Side-chain swaps in a nanobody against a Comamonas helix-turn-helix protein

The starting design is a 126-residue nanobody that sits against the helices of its target, a helix-turn-helix protein from Comamonas.

Target sequence: MIETPFQKHSDTSRSAAEAIADVAHTFKAKVLDAIQKAGVHGMTDEECARQLLLDPNTQRPRRVKLVEEKLVVDSGQRRKTLGGRNAIVWVSAQFKGNA

Starting design: EVQLVESGGGLVQAGDSLRLSCTASGRTLSGYPVAWFRQAPGKEREFVSVIIIAFGNTDYADSVRGRFSISADSAKNTVYLQMNSLKPEDTAVYYCAVVDLVYYDYSDDDVLDYHWGQGTQVTVSS

Folding the sequences together gives this model.
Amino acid sequence: MIETPFQKHSDTSRSAAEAIADVAHTFKAKVLDAIQKAGVHGMTDEECARQLLLDPNTQRPRRVKLVEEKLVVDSGQRRKTLGGRNAIVWVSAQFKGNA
Amino acid sequence: EVQLVESGGGLVQAGDSLRLSCTASGRTLSGYPVAWFRQAPGKEREFVSVIIIAFGNTDYADSVRGRFSISADSAKNTVYLQMNSLKPEDTAVYYCAVVDLVYYDYSDDDVLDYHWGQGTQVTVSS
């Protein structure tokens, strides 16, 4: 059996990347849950971030990923942000009509 | 721009406790992962603990699980690391960091964007 070189074993059982990946999945799951609970009325990104107490830079990329995964879709509705801009109203894919 | 200031480090004996603080300005911590890392002399910086203040989720490196506890006071924009049953092996510079997830897309090759504090020295004598 050949002995390994210096530093072959990490003394930690988790890397920073693993710990952050687990935490990042929590953000995505919370965003999905909030949008699902909003039903047919849906949520804008601003409404979702405010409800979850998230920074927009944390909330929005989670919603982008959920759209890529086809779990969240554009409802076709728009709602105004507090700043007066129209924002997409997002809904869970289950609330968009079946074709 | 976020600024992070760690405090509470010092020289203690094995078995003692210390509480580190990390106070932020320029950014509200509640919507980000906030982590503690440490770097012992001659070693790579290693993960210690992480918290999501908004949800109360925490995690720990196995080497500190059960001995260390991470917490926060969102009104003070501050994260704490309570370190109990300290060992000489815990001797390190302890850093807090804010993790910006704006570009994190859940791929295996994602680059994490850390914003680091200056660090606080913890020395545990036997």

All structures and effects described here come from computation, not from experiment. Residues are numbered sequentially along each chain, without an antibody numbering scheme.

The binder's Pro33, Val50, Ile52, Phe55 and Leu101 gather around the target's Val23 and Phe27. CDR1 hydrogen-bonds to target Asp55 and Thr58, while CDR3 covers target Ile20 and Ala24 and reaches Arg62 and Lys65. In the framework, Phe37 and Phe47 rest on target Ala16. Each mutant is built from the working design, the best so far, and compared with it.

1. The first mutant combines D100L and Y104Q in CDR3. Asp100 has no stable partner, while Tyr104 rests on target Ala24 and hydrogen-bonds through its backbone to target Arg62. The mutant is predicted to bind worse and is dropped. It has no reliable pose, so contacts cannot explain the loss.

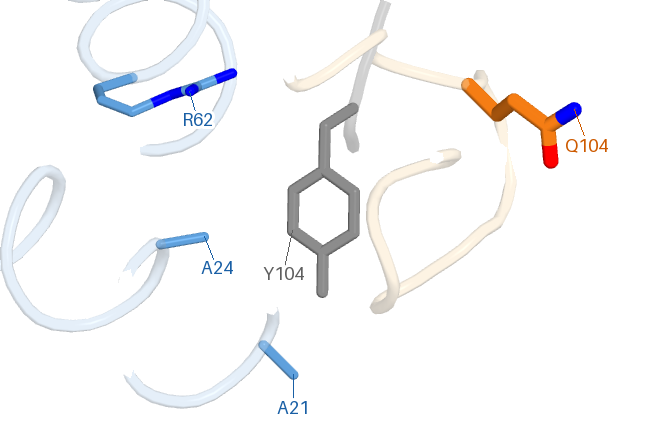
Y104Q, overlaid on the earlier pose near target Ala21, Ala24 and Arg62, with the old side chain gray, the new one orange and target residues blue. Throughout, dashed lines are the polar contacts of just the one model drawn; a bond that most other predictions lack is treated as absent in the text.

2. Next, I52H in CDR2 accompanies Y104A. Ile52 lies against target Val23, Thr26 and Phe27, and Tyr104 against target Ala24. Predicted binding is far worse, and the starting design stays. The mutant cannot be placed with confidence. A polar ring may suit this largely nonpolar patch poorly, but losing the tyrosine could matter as much.

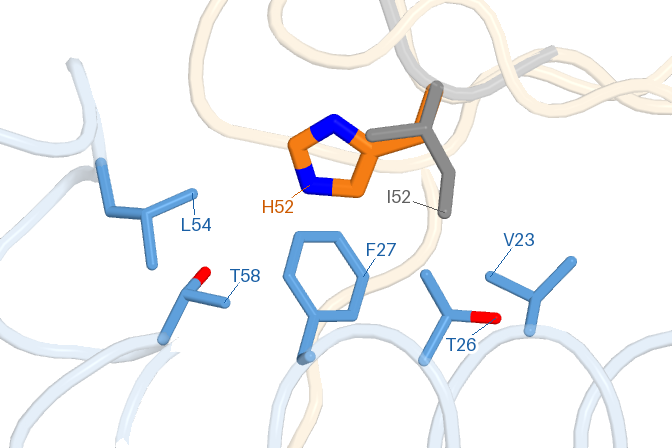
I52H, overlaid on the earlier pose near target Val23, Thr26 and Phe27.

3. I52A, on its own, shortens the side chain that meets target Val23, Thr26 and Phe27. This mutant is predicted to bind better and becomes the working design. Ala52 touches only Phe27, and binder Tyr106 stops packing against target Arg62. Since less contact gives a better result, isoleucine may have been crowding the site.

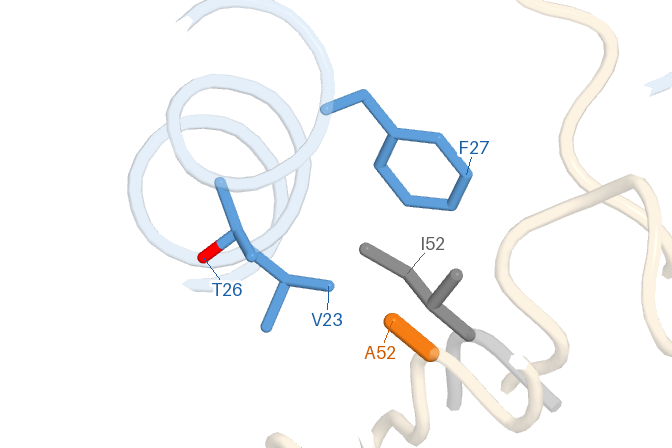
I52A beside target Val23, Thr26 and Phe27.

4. V102A trims a CDR3 residue that leans on target Asn57. The prediction is for better binding, so the swap is carried forward. Alanine still reaches that asparagine, and binder Tyr106 regains its packing on target Arg62. Removing the branched side chain may let the loop settle more comfortably.

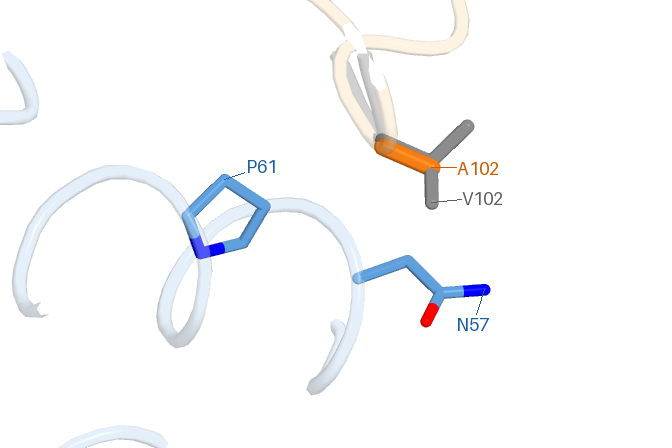
V102A with target Asn57 and Pro61.

5. G31L and V50W both add bulk. Gly31 uses its backbone to hydrogen-bond with target Asp55 and Thr58, and Val50 touches target Ile20 and Val23. The pair is predicted to bind far worse and is discarded. In a shifted pose, Leu31 meets target Leu54 and Asp55 without the glycine's hydrogen bonds, Trp50 meets target Val23 and Thr26, and binder Phe47 leaves target Ala16. The large indole may push the binder out of position, though neither swap is isolated.

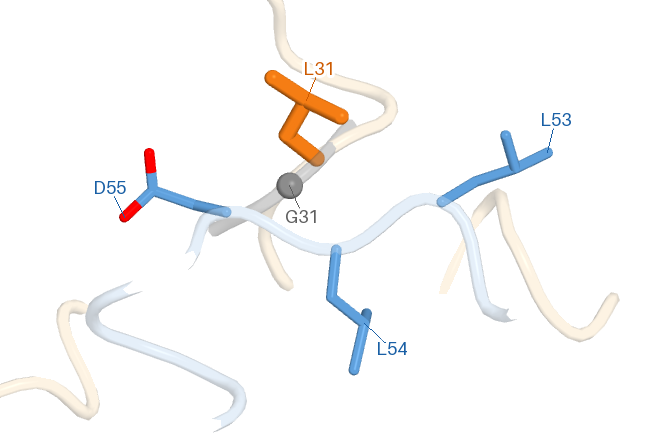
G31L next to target Leu53, Leu54 and Asp55.

6. D105A comes with L112V. The backbone of Asp105 hydrogen-bonds to target Lys65, and Leu112 touches target Ile20. Predicted binding is about the same, leaving the working design unchanged. Ala105 only grazes target Arg62 and Lys65, while Val112 keeps the Ile20 contact. Neither original side chain seems essential, unless the effects cancel.

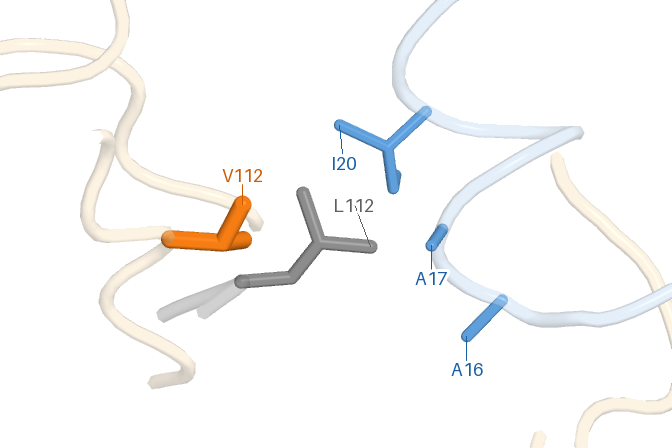
L112V near target Ala16, Ala17 and Ile20.

7. A52W and F55I redistribute bulk within CDR2. Ala52 touches target Phe27, and Phe55 nestles among target Phe27, Lys30, Leu52 and Leu54. This mutant is predicted to bind far worse and is set aside. No dependable pose emerges. Tryptophan plausibly overfills a site where alanine outperforms isoleucine, and losing the phenylalanine ring may add to the cost.

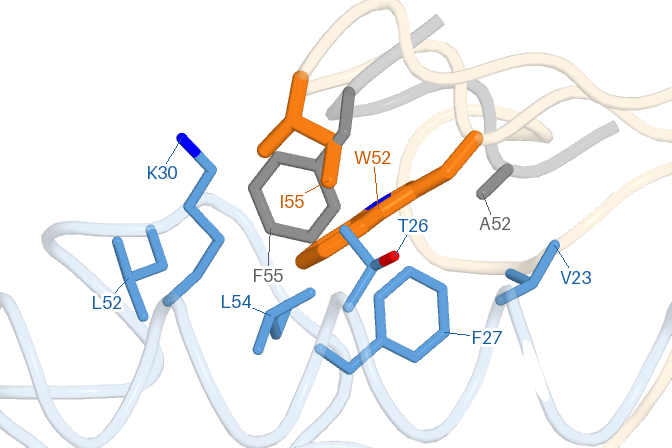
A52W and F55I among target Val23, Thr26, Phe27, Lys30, Leu52 and Leu54.

8. Y104D alone puts a short acid in place of the tyrosine that contacts target Ala24 and Arg62. Far worse binding is predicted, so tyrosine stays. Asp104 finds no lasting partner, and binder Tyr106 loses its hold on target Ala24 and His25. New contacts elsewhere, including binder Tyr114 on target Ile20, do not compensate. The ring at 104 probably helps position the surrounding loop.

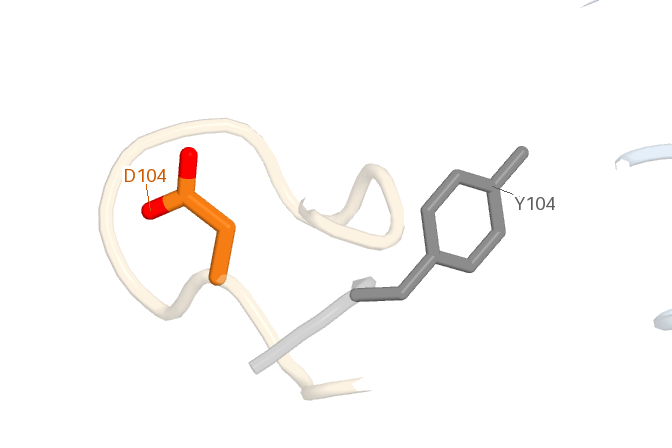
Y104D, with the old binder overlaid on the new pose and no target residue near enough to draw.

9. L112Y replaces the leucine on target Ile20 with an aromatic residue. The mutant is predicted to bind about equally well, and leucine is retained. Tyr112 touches the same isoleucine. Leucine, valine and tyrosine all make this contact, which suggests a site tolerant of different shapes.

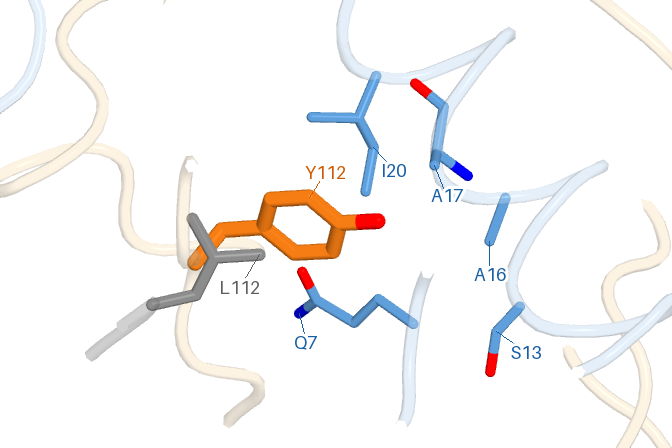
L112Y near target Ala16, Ala17 and Ile20.

10. Y32H is paired with F55D. Tyr32 packs against and hydrogen-bonds to target Asp55, while Phe55 occupies the patch around target Phe27 and Leu54. Binding is predicted to be far worse, and neither swap is kept. His32 preserves the tyrosine's contacts. The new aspartate gains a salt bridge to target Lys30 and a hydrogen bond to Thr26, but gives up target Phe27, Leu52 and Leu54. Those polar bonds probably cannot repay the lost hydrophobic burial, although Y32H may contribute.

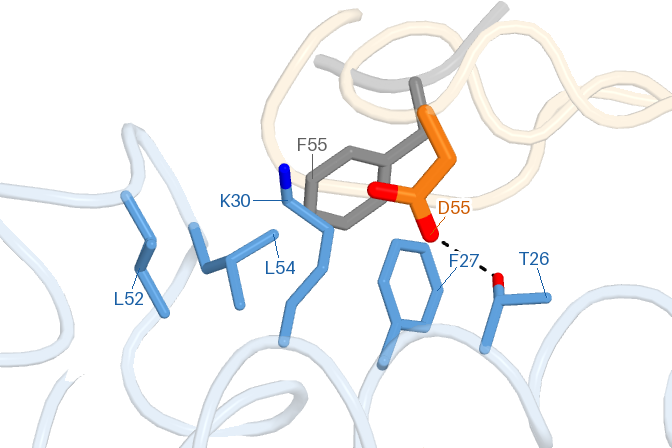
F55D with target Thr26, Phe27, Lys30, Leu52 and Leu54.

11. D100F and Y106S both alter CDR3. Asp100 just brushes target Asn57, whereas Tyr106 spans target Ala24, His25, Lys28, Arg62 and Lys65, hydrogen-bonding to Arg62 and the Ala24 backbone. The mutant is rejected, as it is predicted to bind far worse. Neither new residue holds a contact, the pose moves, and binder Tyr104 loses its bond to target Arg62. Serine may be too small to anchor the loop, but the share due to Phe100 is unknown.

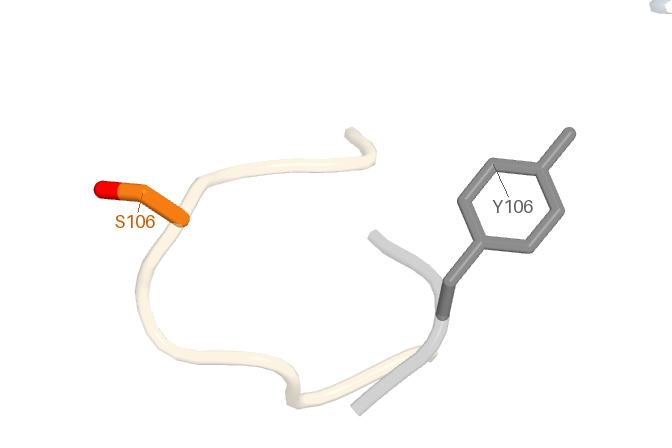
Y106S, with the old binder overlaid on the new pose and no target residue within drawing range.

12. N57D joins Y104D. The binder's Asn57 lightly touches target Thr26, and Tyr104 contacts target Ala24 and Arg62. Together they are predicted to bind far worse, so the working design stands. Asp57 packs against Thr26, but Asp104 is unengaged, the pose shifts, and binder Tyr106 loses its hydrogen bond to target Ala24. Given mutant 8, Y104D could account for this by itself.

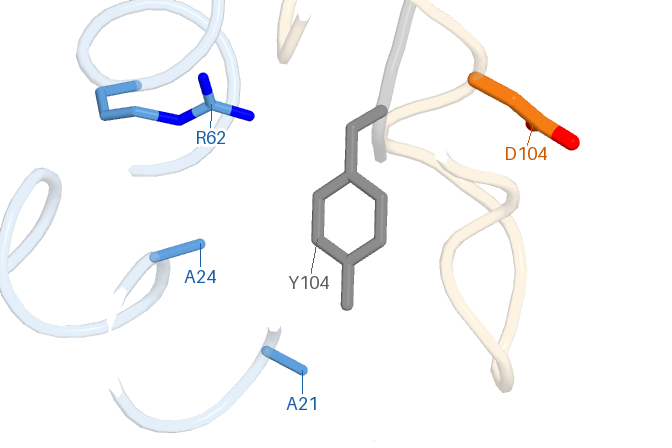
Y104D with target Ala21, Ala24 and Arg62.

13. L101Y enlarges a residue that sits on target Phe27 and makes a backbone hydrogen bond to target Arg62. Predicted binding becomes far worse, and leucine remains. With no trustworthy pose, the reason is uncertain, but the space between the target's helices may be too tight for a rigid ring with a polar tip.

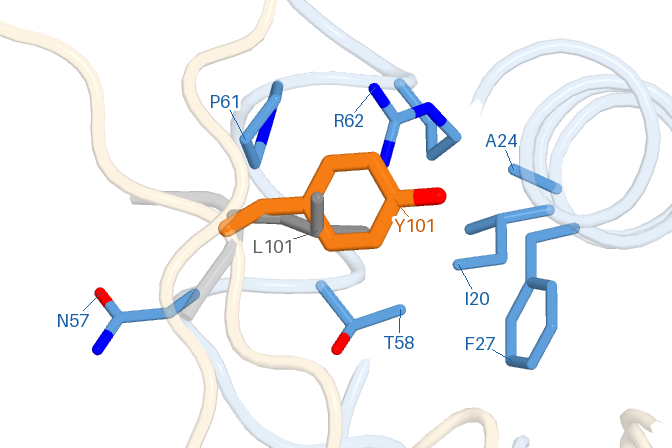
L101Y amid target Ile20, Ala24, Phe27, Pro61 and Arg62.

14. S30I and D59W introduce hydrophobic side chains in CDR1 and CDR2. Ser30 skims target Leu53. Asp59 forms a salt bridge with target Arg14 but also lies near the like-charged target Asp22. The mutant is predicted to bind better, and both swaps enter the working design. Ile30 rests on Leu53, and Trp59 covers target Asp22, Val23 and Thr26. Added packing and relief of charge repulsion seem to outweigh the lost salt bridge, though the credit cannot be divided.

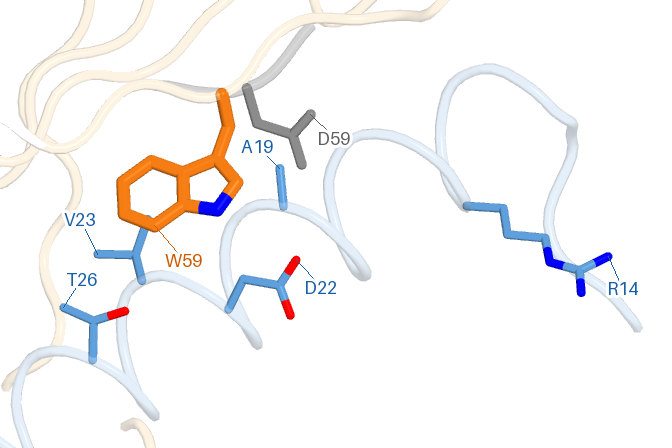
D59W with target Arg14, Asp22, Val23 and Thr26.

15. G31L now appears with Y106L. Gly31 makes backbone hydrogen bonds to target Asp55 and Thr58. Tyr106 bonds to target Ala24 and Arg62 and also touches His25, Lys28 and Lys65. Better binding is predicted, and both swaps are adopted. Leu31 lies along target Leu53, Leu54 and Asp55, keeping the Asp55 backbone bond, while binder Ile30 comes off Leu53. Leu106 takes up a different patch, target Pro61 and Val64, and binder Ser107 gains a hydrogen bond to target Glu68. Leucine may offer an alternative anchor that serine at 106 could not. The result also casts suspicion on V50W in mutant 5, although the background differs.

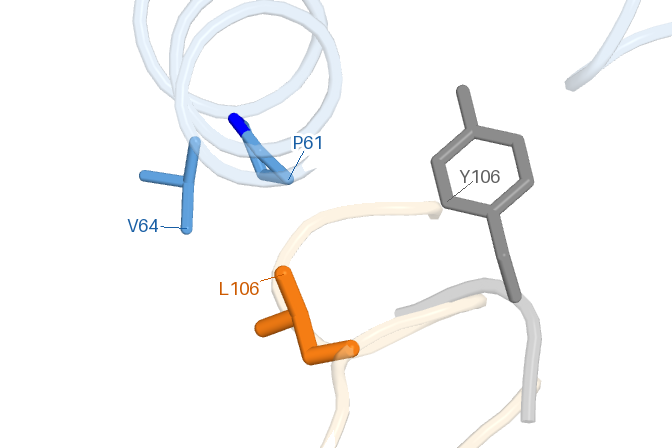
Y106L near target Pro61 and Val64, with the old binder overlaid on the new pose.

16. N57L is combined with A102V. Binder Asn57 grazes target Thr26, and Ala102 now only brushes target Asn57 and Pro61. This pair is predicted to bind worse and is left behind. Leu57 makes only glancing contact with target Thr26 and Lys30, and Val102 presses on target Asn57. Binder Leu101 gains packing, but Ser107 loses its bond to target Glu68. The result fits the preference for alanine seen in mutant 4, without clearing N57L.

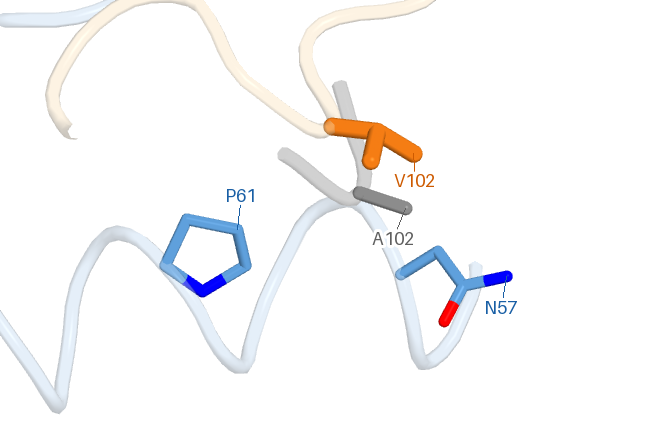
A102V beside target Asn57 and Pro61.

17. Y104D and S107E add acids to CDR3. Tyr104 now covers target Ile20, Ala21 and Ala24 and keeps its backbone bond to Arg62, while Ser107 bonds to target Glu68. Predicted binding is worse, so both swaps are dropped. Neither acid finds a steady partner, and binder Leu106 leaves target Pro61 and Val64. Loss of the ring is a likely cause, perhaps alongside repulsion between Glu107 and target Glu68.

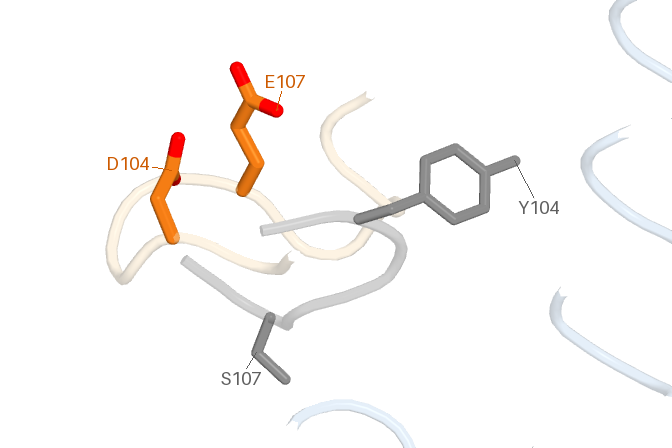
Y104D and S107E, with the old binder overlaid on the new pose and no target residue close enough to show.

18. Y104D is made alone in this background, removing the ring from target Ile20, Ala21 and Ala24. The mutant is predicted to bind worse, and the working design is kept. The pose shifts, Asp104 touches target Pro61, and binder Leu106 and Ser107 lose their contacts with target Pro61, Val64 and Glu68. Again, the tyrosine appears to support its neighbours.

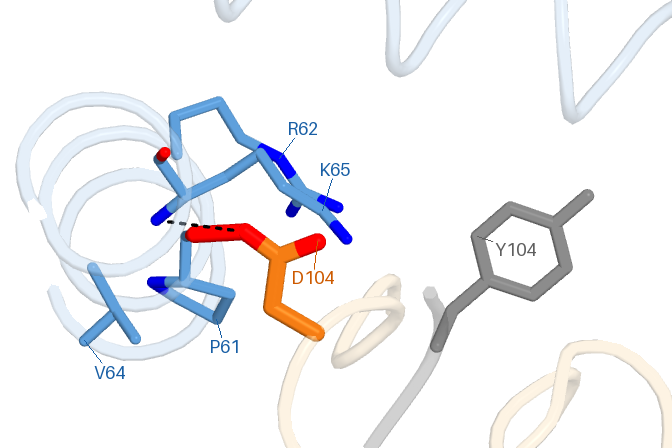
Y104D near target Pro61, Arg62, Val64 and Lys65, with the old binder overlaid on the new pose.

The best design overall is mutant 15, which carries S30I, G31L, I52A, D59W, V102A and Y106L. It is predicted to bind far better than the starting design, and its interface is modelled with confidence.

Final design: EVQLVESGGGLVQAGDSLRLSCTASGRTLILYPVAWFRQAPGKEREFVSVIAIAFGNTWYADSVRGRFSISADSAKNTVYLQMNSLKPEDTAVYYCAVVDLAYYDLSDDDVLDYHWGQGTQVTVSS

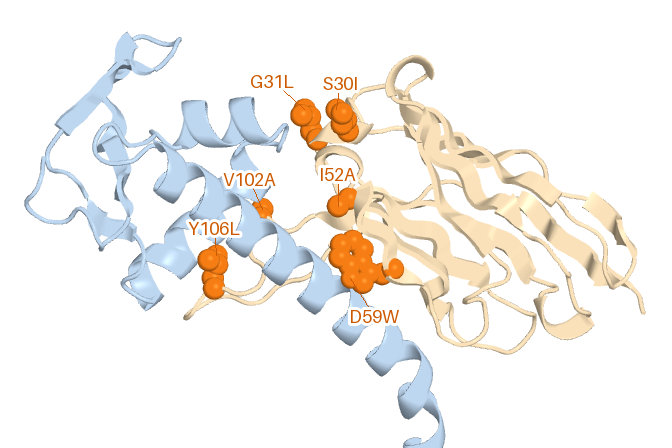
The whole final complex, with the target pale blue, the binder pale orange and side chains that differ from the start as orange spheres.

Against this target, the predictions favor hydrophobic side chains sized to their sites. Around target Val23 and Phe27, the interface rests on binder Pro33, Val50, a small residue at 52, aromatic rings at 55 and 59, and leucine at 101. In CDR1, Leu31 and Tyr32 hold the target's Leu53 to Asp55 loop through packing and hydrogen bonds. In CDR3, the favored arrangement has alanine at 102, tyrosine at 104 over target Ile20 and Ala24, leucine at 106 on target Pro61 and Val64, and serine at 107 facing target Glu68. Position 112 accepts several shapes. The gains involving 30, 31, 59 and 106 come only from paired swaps, so their individual worth is uncertain.

The predictions argue most directly against aspartate at 104 and tyrosine at 101. Paired swaps also caution against large rings at 50 or 52, replacing the ring at 55 even in exchange for a salt bridge, and shrinking 106 to serine.